# Mutating a nanobody against an OsmC family protein

The nanobody in this study covers a surface built mainly from two loops of its target, an OsmC family protein from Paenibacillaceae. Acidic side chains mingle there with hydrophobic ones, bordered by helical residues and a short stretch of strand.

Target sequence: MAIKWLDRRYVVNHPDGSAWGTEASTAWTPIELMEASLGLCVAKSLNLAMAQDGIEADRFDVSVSSAKATSGAPRLANMELKVELPELFDPDYRDKLLQHASRICTIGNTLKKGSEIEYESA

Starting nanobody sequence: QVQLQESGGGLVEAGGSLRLSCLGSGLFDSLNMAGWFRQAPGKEREFVASIFLKVGTTNYADSVKGRFTISRDNAKNTVYLQMSSLKPEDTAVYYCAGVDRALEEVWGQGTQVTVSS

In silico complex, binder last:
């Protein structure tokens, strides 16, 4: 799944070329929606972190992929985010930026720590 | 569109000083960051210094800390690298770079700095 910050809005795109909020997006899977949710949260967090450093970005891209566990209960074993950043963002700044975004990302923190889930019938 | 042009390179003796300039044209005021890289023959390009153009924060490679100073002159759309206590290992082509609002890099053509012993 891909998240594009573009002209002061976030656009969420599927690998098939469809975008969130179109009829085609009604067919996206729960895993694809989880990837999109994490990517959007990280993109918003990156935007906030960059703004604190005086970086004004009109556009950037975040991509998210995941891999299922090969054993045990069905779950995602791994999620990977990629952000293309300019070379002038040195390794120390890239680390600072990504750590800041990771600390403030609600979805990322929820996935790392887990949530209580209760199943009830009406 | 932003274009960057370096100047101020040349031959200098060890222990000497040199100031590089990076002149920006076009939408220079839209840049988020500017900085300098260098590349010696047969080596990979390495980071030298950067400046966050809005907040003025600077960063330096360990190899140049205390000897090099990056600065900006808003009136001239120019970024400077003041180099002092130069060593033969500072010999390289120095490239100016900027980061635009799309987080894409803009590069200058490079200027040669040669430090003789």
């Amino acid at each position: 799944m891909a998240i594009k910050w573009l002209d002061r809005r976030y656009v969420v795109n599927h690998p098939d070329g469809s975008a969130w909020g179109t009829e085609a997006s009604t067919a996206w899977t729960p895993i694809e929606l989880m990837e999109a949710s994490l990517g959007l949260c990280v993109a918003k967090s990156l935007n906030l972190a960059m703004a604190q450093d005086g970086i004004e970005a009109d556009r950037f891209d975040v991509s998210v992929s995941s891999a299922k566990a090969t054993s045990g209960a069905p779950r995602l074993a791994n999620m990977e985010l990629k952000v293309e950043l300019p070379e002038l963002f040195d390794p120390d700044y890239r680390d600072k930026l990504l750590q800041h975004a990771s600390r403030i990302c609600t979805i990322g923190n929820t996935l790392k720590k887990g949530s209580e889930i209760e199943y009830e019938s009406a | 569109q932003v274009q960057l042009q370096e100047s101020g390179g040349g031959l200098v003796e060890a222990g000497g000083s040199l100031r590089l300039s990076c002149l920006g044209s076009g939408l220079f005021d839209s840049l988020n960051m500017a900085g300098w890289f260098r590349q010696a023959p047969g080596k990979e390009r390495e980071f030298v210094a950067s400046i966050f153009l809005k907040v003025g924060t600077t960063n330096y490679a360990d190899s140049v800390k205390g000897r090099f100073t990056i600065s900006r002159d808003n009136a001239k759309n120019t970024v400077y690298l003041q180099m002092s206590s130069l060593k033969p290992e500072d010999t390289a082509v120095y490239y100016c770079a900027g980061v635009d609002r799309a987080l894409e890099e803009v590069w200058g053509q490079g200027t040669q700095v040669t430090v003789s012993s």

Residues are numbered sequentially along each chain, not by an antibody scheme. All structures and binding effects are model predictions, and experiments might show otherwise. Each variant is made from, and compared with, the best design so far, called the parent.

## A97W + L103W

Both mutations lie in the binder's CDR3, where Ala97 rests against target Leu88 and Leu103 nestles among target Met50, Ala57 and Phe60. Introduced into the parent, the pair is predicted to impair binding severely, and it is discarded. No reliable bound arrangement emerges. Two bulky indole rings may overcrowd the interface, though either could be responsible.

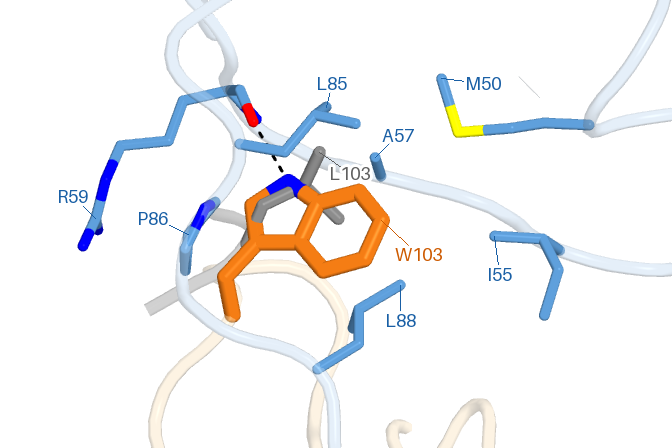
L103W near target Met50, Ala57 and Pro86, with the old side chain in gray, the new one in orange and target residues in blue. Throughout, dashed lines are the polar contacts of just the one model drawn; the text goes by what most predictions agree on, which may be fewer bonds.

## N59S

Binder Asn59, in CDR2, forms a hydrogen bond with target Asp90. The predicted interaction is essentially unaffected by serine, so the parent stays. The shorter side chain makes the same bond, suggesting that a hydroxyl can stand in for the amide, while binder Val55 loses contact with target Asp53.

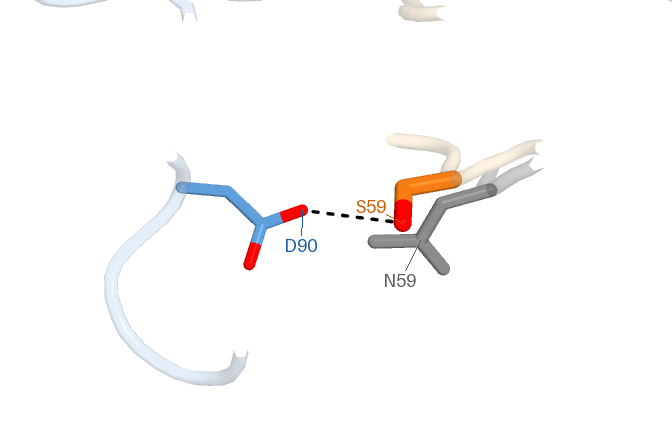
N59S beside target Asp90.

## N59D

Here the same partner of target Asp90 becomes an acid. The prediction points to little change in affinity, and Asn59 is retained. The hydrogen bond gives way to two neighboring negative charges. Since even this is tolerated, the bond probably contributes little.

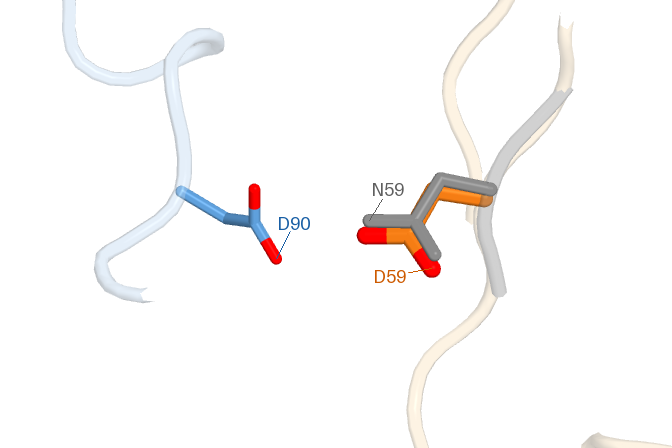
N59D and target Asp90.

## K54R

Binder Lys54, in CDR2, only grazes target Gly54 and Glu56. After K54R, the binder is predicted to bind more tightly, and this variant becomes the parent.

Arg54 lies against target Glu56, forms a salt bridge with it and donates a hydrogen bond to the backbone of target Gly54. The charge is unchanged, so the advantage probably comes from arginine's reach and its flat guanidinium group, which can engage several acceptors at once. The bond from binder Asn59 to target Asp90 disappears, again suggesting that it is dispensable.

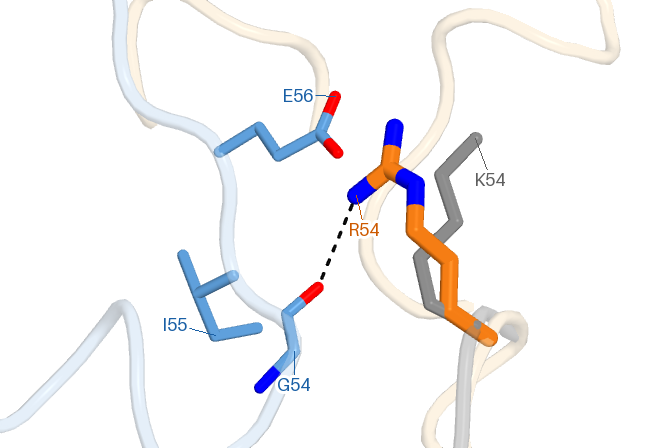
K54R alongside target Gly54, Ile55 and Glu56.

## F52N + A102W

Binder Phe52, in CDR2, packs against target Asp53, Ile55 and Tyr93, while Ala102 in CDR3 touches target Arg59. The computed outcome is a loss of binding, and neither mutation is kept.

Asn52 trades the ring's packing for a hydrogen bond to the backbone of target Asp53, and Trp102 lies against target Asp58 and Arg59. Binder Asn59 regains its bond, but Arg54 loses its backbone hydrogen bond and its packing on target Glu56. That disturbance may explain the loss, although it cannot be assigned to either mutation.

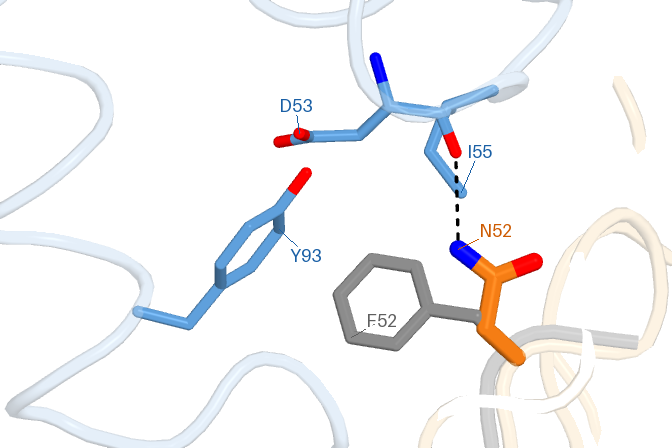
F52N with target Asp53, Ile55 and Tyr93.

## L103G + E105S

Binder Leu103 occupies the patch around target Met50. Glu105, also in CDR3, packs against target Pro86 and Glu87 and hydrogen-bonds to the backbone of Glu87 and Leu88. Together, the mutations sharply weaken predicted binding, and the parent stands. The complex cannot be modelled with confidence. Removing a hydrophobic anchor and a carboxylate at once plausibly leaves CDR3 with too little grip.

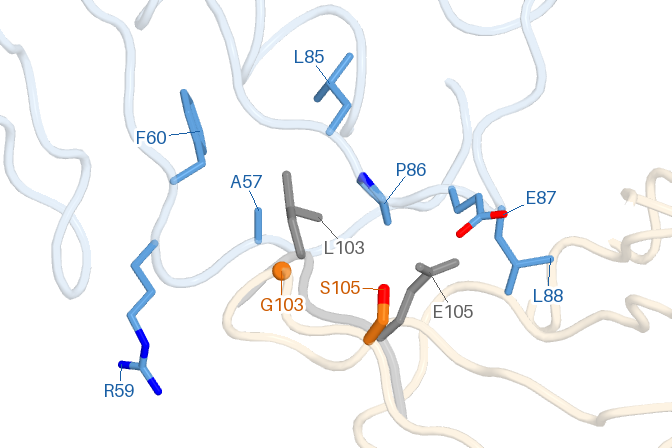
L103G + E105S overlaid on the parent's pose, near target Ala57, Phe60, Pro86 and Glu87.

## A102E + E105Y

Binder Ala102 adjoins target Arg59, and Glu105 holds the backbone of target Glu87 and Leu88. The predicted interaction suffers greatly, so this pair is dropped. With no dependable pose, any explanation is tentative. Glutamate at 102 might pair with target Arg59 but would also approach the acidic Asp58, and tyrosine at 105 replaces a hydrogen-bonding carboxylate with a large ring.

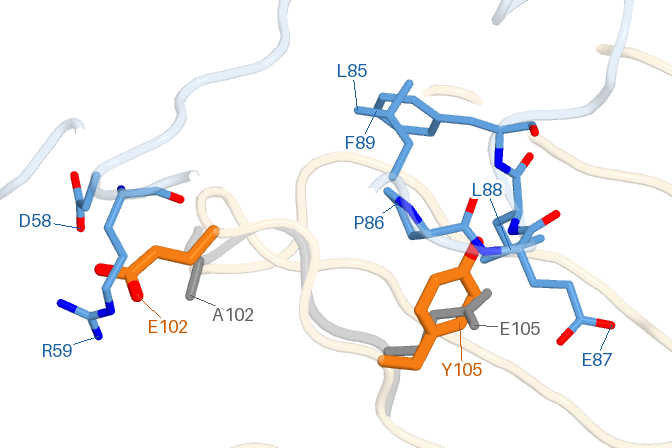
A102E + E105Y superimposed on the parent's pose, near target Asp58, Arg59, Glu87 and Leu88.

## F52M

This mutation replaces the binder ring that meets target Asp53, Ile55 and Tyr93 with a flexible chain. Predicted affinity hardly moves, and the parent is unchanged. Met52 keeps the contacts with Asp53 and Tyr93 but not Ile55, and binder Asn59 again bonds to target Asp90. An aromatic ring appears unnecessary here.

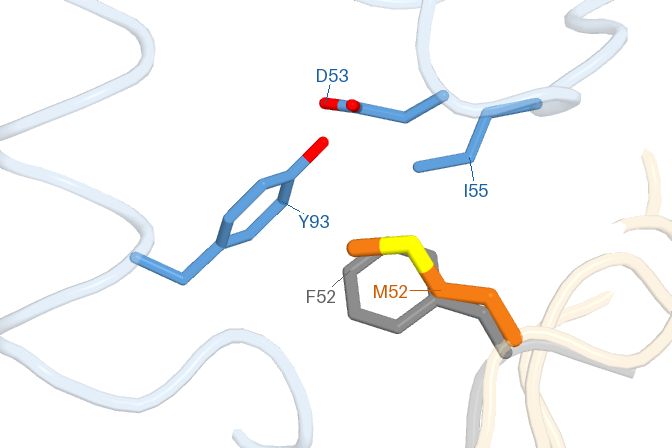
F52M among target Asp53, Ile55 and Tyr93.

## V55I

Binder Val55, in CDR2, leans on target Asp53. After V55I, the binder is expected to bind as before, so valine remains. Isoleucine makes the same contact, and its extra carbon apparently finds nothing useful to bury against this polar surface.

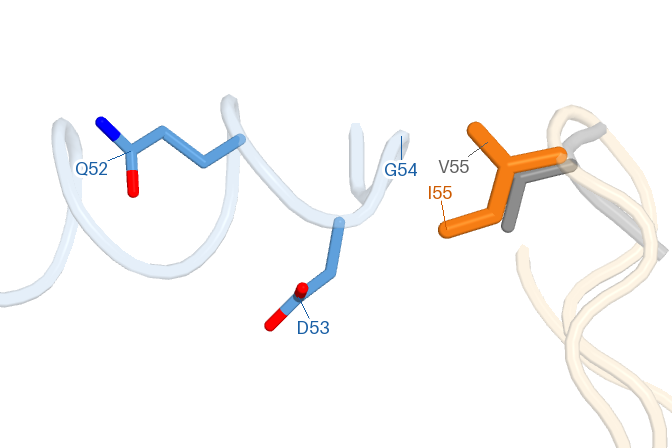
V55I next to target Gln52, Asp53 and Gly54.

## F52A

Alanine removes the whole ring through which binder Phe52 touches target Asp53, Ile55 and Tyr93. The modelled outcome is no real change in binding, and Phe52 stays.

Ala52 scarcely reaches Asp53, so a residue that looks well packed can evidently contribute little. This casts some suspicion on A102W in the earlier F52N + A102W variant, although asparagine could carry a penalty of its own.

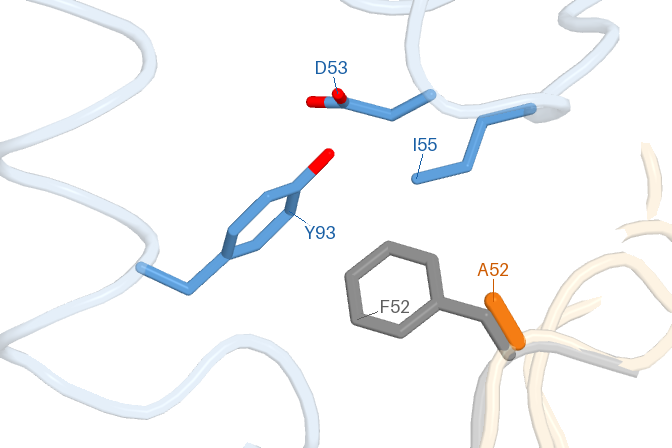
F52A facing target Asp53, Ile55 and Tyr93.

## G35S + R54K

Binder Gly35, in CDR1, makes only marginal contact with target Leu88, while Arg54 engages target Gly54 and Glu56. These mutations are predicted to impair binding and are not adopted.

Ser35 makes no lasting contact, and Lys54 merely packs against target Gly54, without the salt bridge or hydrogen bond. The binder's framework residues Phe37 and Arg45 also release target Glu87. Losing arginine is a plausible cause, given the result of K54R alone, but serine may contribute.

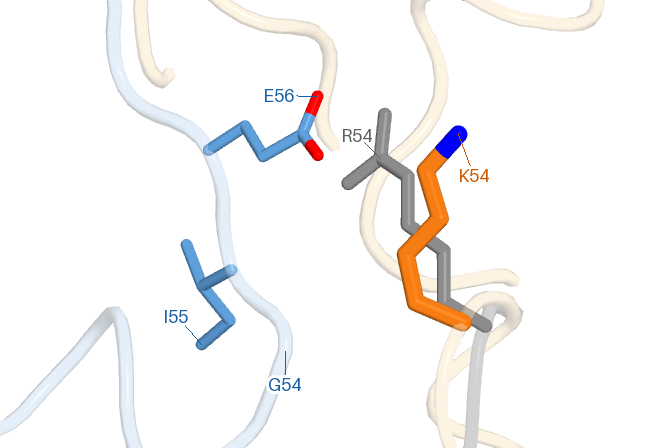
R54K near target Gly54, Ile55 and Glu56.

## G35L + E105P

Binder Gly35 lies just within reach of target Leu88, whose backbone, with that of Glu87, bonds to binder Glu105. The predicted interaction is about as strong as before, and the parent is kept.

Much changes nonetheless. The backbone bonds vanish, as does the salt bridge from binder Arg45 to target Glu87. Binder Leu35, Pro105 and Trp107 now gather around target Leu88, while Met33 leaves it. New hydrophobic packing may offset the lost polar contacts, so this does not show that proline alone is harmless.

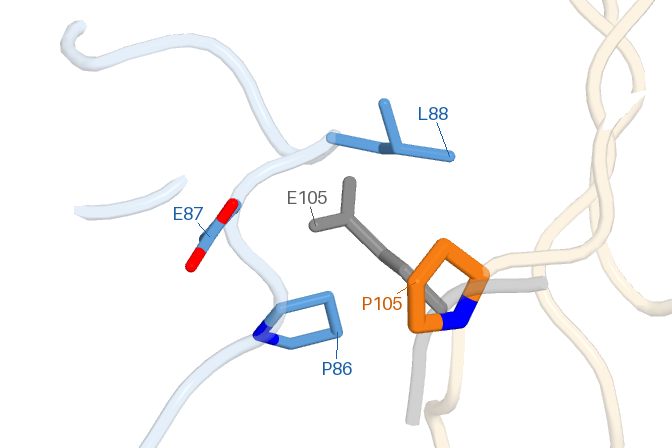
E105P beside target Pro86, Glu87 and Leu88.

## L103I

Binder Leu103, which contacts target Met50, Ala57 and Phe60, is exchanged for its isomer. The prediction indicates no appreciable effect on affinity, and leucine remains. Ile103 keeps Met50 and Ala57 but trades Phe60 for target Pro86 and Phe89. This patch seems to accept either shape of medium-sized aliphatic side chain.

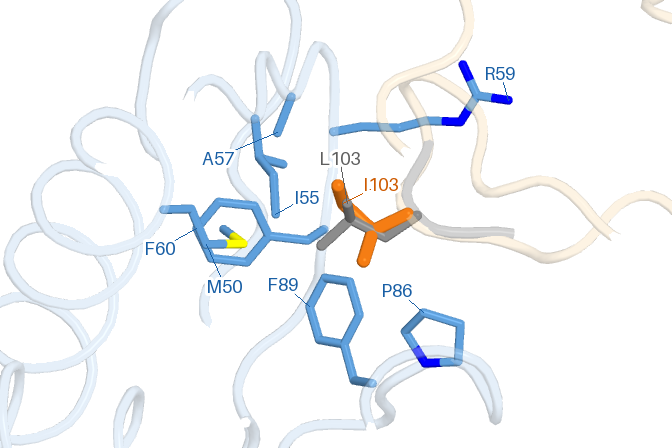
L103I amid target Met50, Ala57, Phe60, Pro86 and Phe89.

## G98S

Binder Gly98, in CDR3, only brushes target Leu88. With serine, the binder is expected to bind much as before, and the mutation is not kept. Ser98 remains just as peripheral, and a new contact between binder Trp107 and target Glu87 brings no evident benefit.

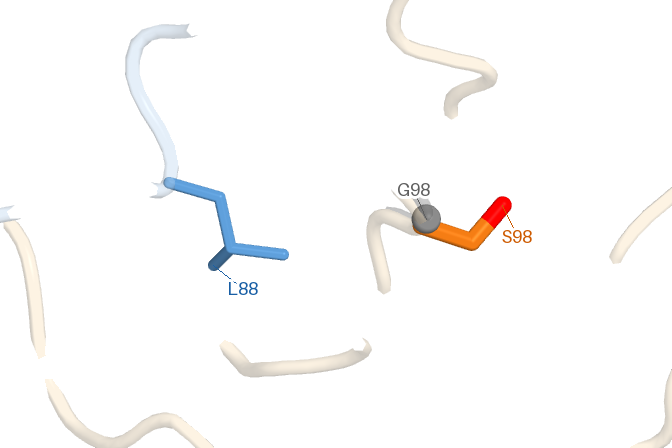
G98S near target Leu88.

## M33A + E105D

Binder Met33, in CDR1, packs against target Leu88 and Phe89. Binder Glu105 bonds to the backbone of that same loop, but its charge sits close to target Glu87. The computed outcome is a gain in binding, and this variant becomes the parent.

Asp105 preserves the packing and both backbone bonds, while the close approach of like charges disappears. Ala33 hardly touches Leu88, and binder Trp107 comes to rest on target Glu87. The shorter acid may keep the useful bonds with less repulsion, and alanine may give the loop room to settle. Neither mutation is tested alone, so the credit belongs to the pair.

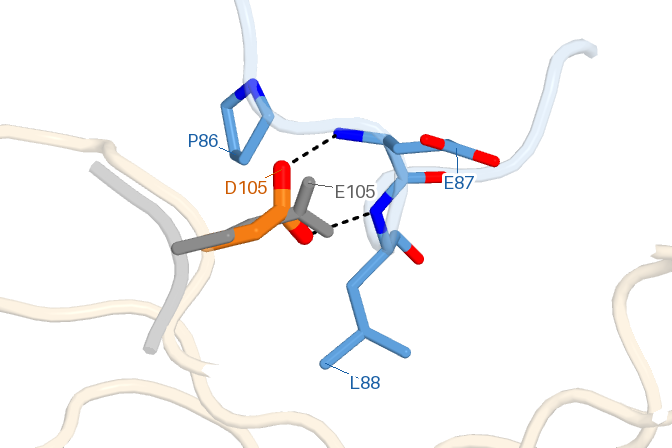
E105D with target Pro86, Glu87 and Leu88.

## D105L

Binder Asp105 packs against target Pro86 and Glu87 and bonds to the backbone of Glu87 and Leu88. Leucine is predicted to weaken binding, so aspartate stays.

Leu105 retains only the Pro86 contact, and binder Trp107 loses target Glu87. Leucine resembles aspartate in shape, but its side chain cannot accept hydrogen bonds, which probably accounts for the loss. Unlike G35L + E105P, this variant gains no packing around target Leu88 to compensate.

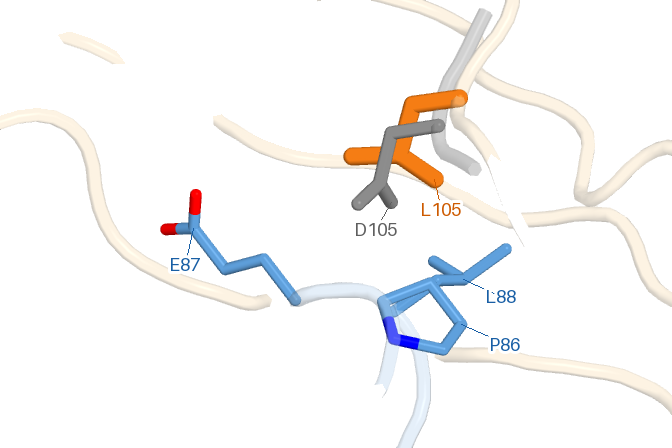
D105L beside target Pro86, Glu87 and Leu88.

## G35Y + A97E

In the current parent, binder Gly35 and Ala97 both lie at the fringe of target Leu88. The predicted interaction suffers badly, and the parent is retained. No credible pose is obtained. A large ring may not fit beside Leu88, and a carboxylate may be poorly accommodated between that hydrophobic residue and nearby target acids, but the two effects cannot be separated.

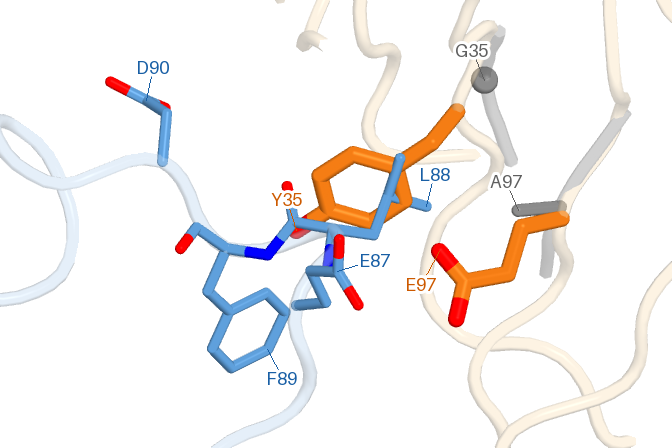
G35Y + A97E overlaid on the parent's pose, near target Glu87, Leu88, Phe89 and Asp90.

## The resulting design and its target

The best design carries M33A + K54R + E105D. It is predicted to bind far better than the starting nanobody, with moderate confidence in the modelled interface.

Final nanobody sequence: QVQLQESGGGLVEAGGSLRLSCLGSGLFDSLNAAGWFRQAPGKEREFVASIFLRVGTTNYADSVKGRFTISRDNAKNTVYLQMSSLKPEDTAVYYCAGVDRALEDVWGQGTQVTVSS

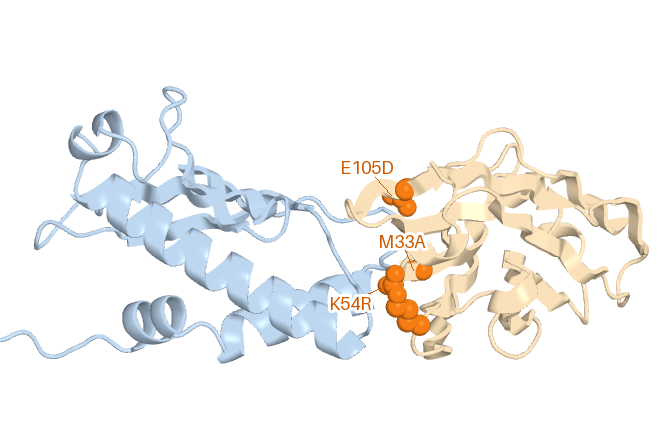
The final complex, with the target in pale blue, the binder in pale orange and side chains that differ from the start as orange spheres.

Along the target loop from Gly54 to Asp58, the predictions favor positive side chains that can form several hydrogen bonds. Arginine is preferred to lysine at binder position 54. Binder Arg101, though never varied, forms salt bridges with target Glu56 and Asp58. The neighboring patch of target Met50, Ala57 and Phe60 suits leucine or isoleucine at binder position 103.

On the other loop, the backbone of target Glu87 and Leu88 is best served by a carboxylate at binder position 105, with aspartate and Ala33 the favored combination. Binder Phe37, Phe47 and Val99 pack around target Leu88, and binder Arg45 pairs with target Glu87. Binder positions 52, 55, 59 and 98 tolerate the single mutations tried but gain nothing from them.

The predictions argue against simply replacing the acid at binder position 105 with leucine. Evidence from paired mutations also suggests avoiding large aromatics at positions 35, 97, 102, 103 and 105, acids at 97 and 102, and glycine at 103. Overall, the predictions favor arginines facing the target's acids, a short acid holding its exposed backbone and a medium-sized aliphatic residue on its hydrophobic patch.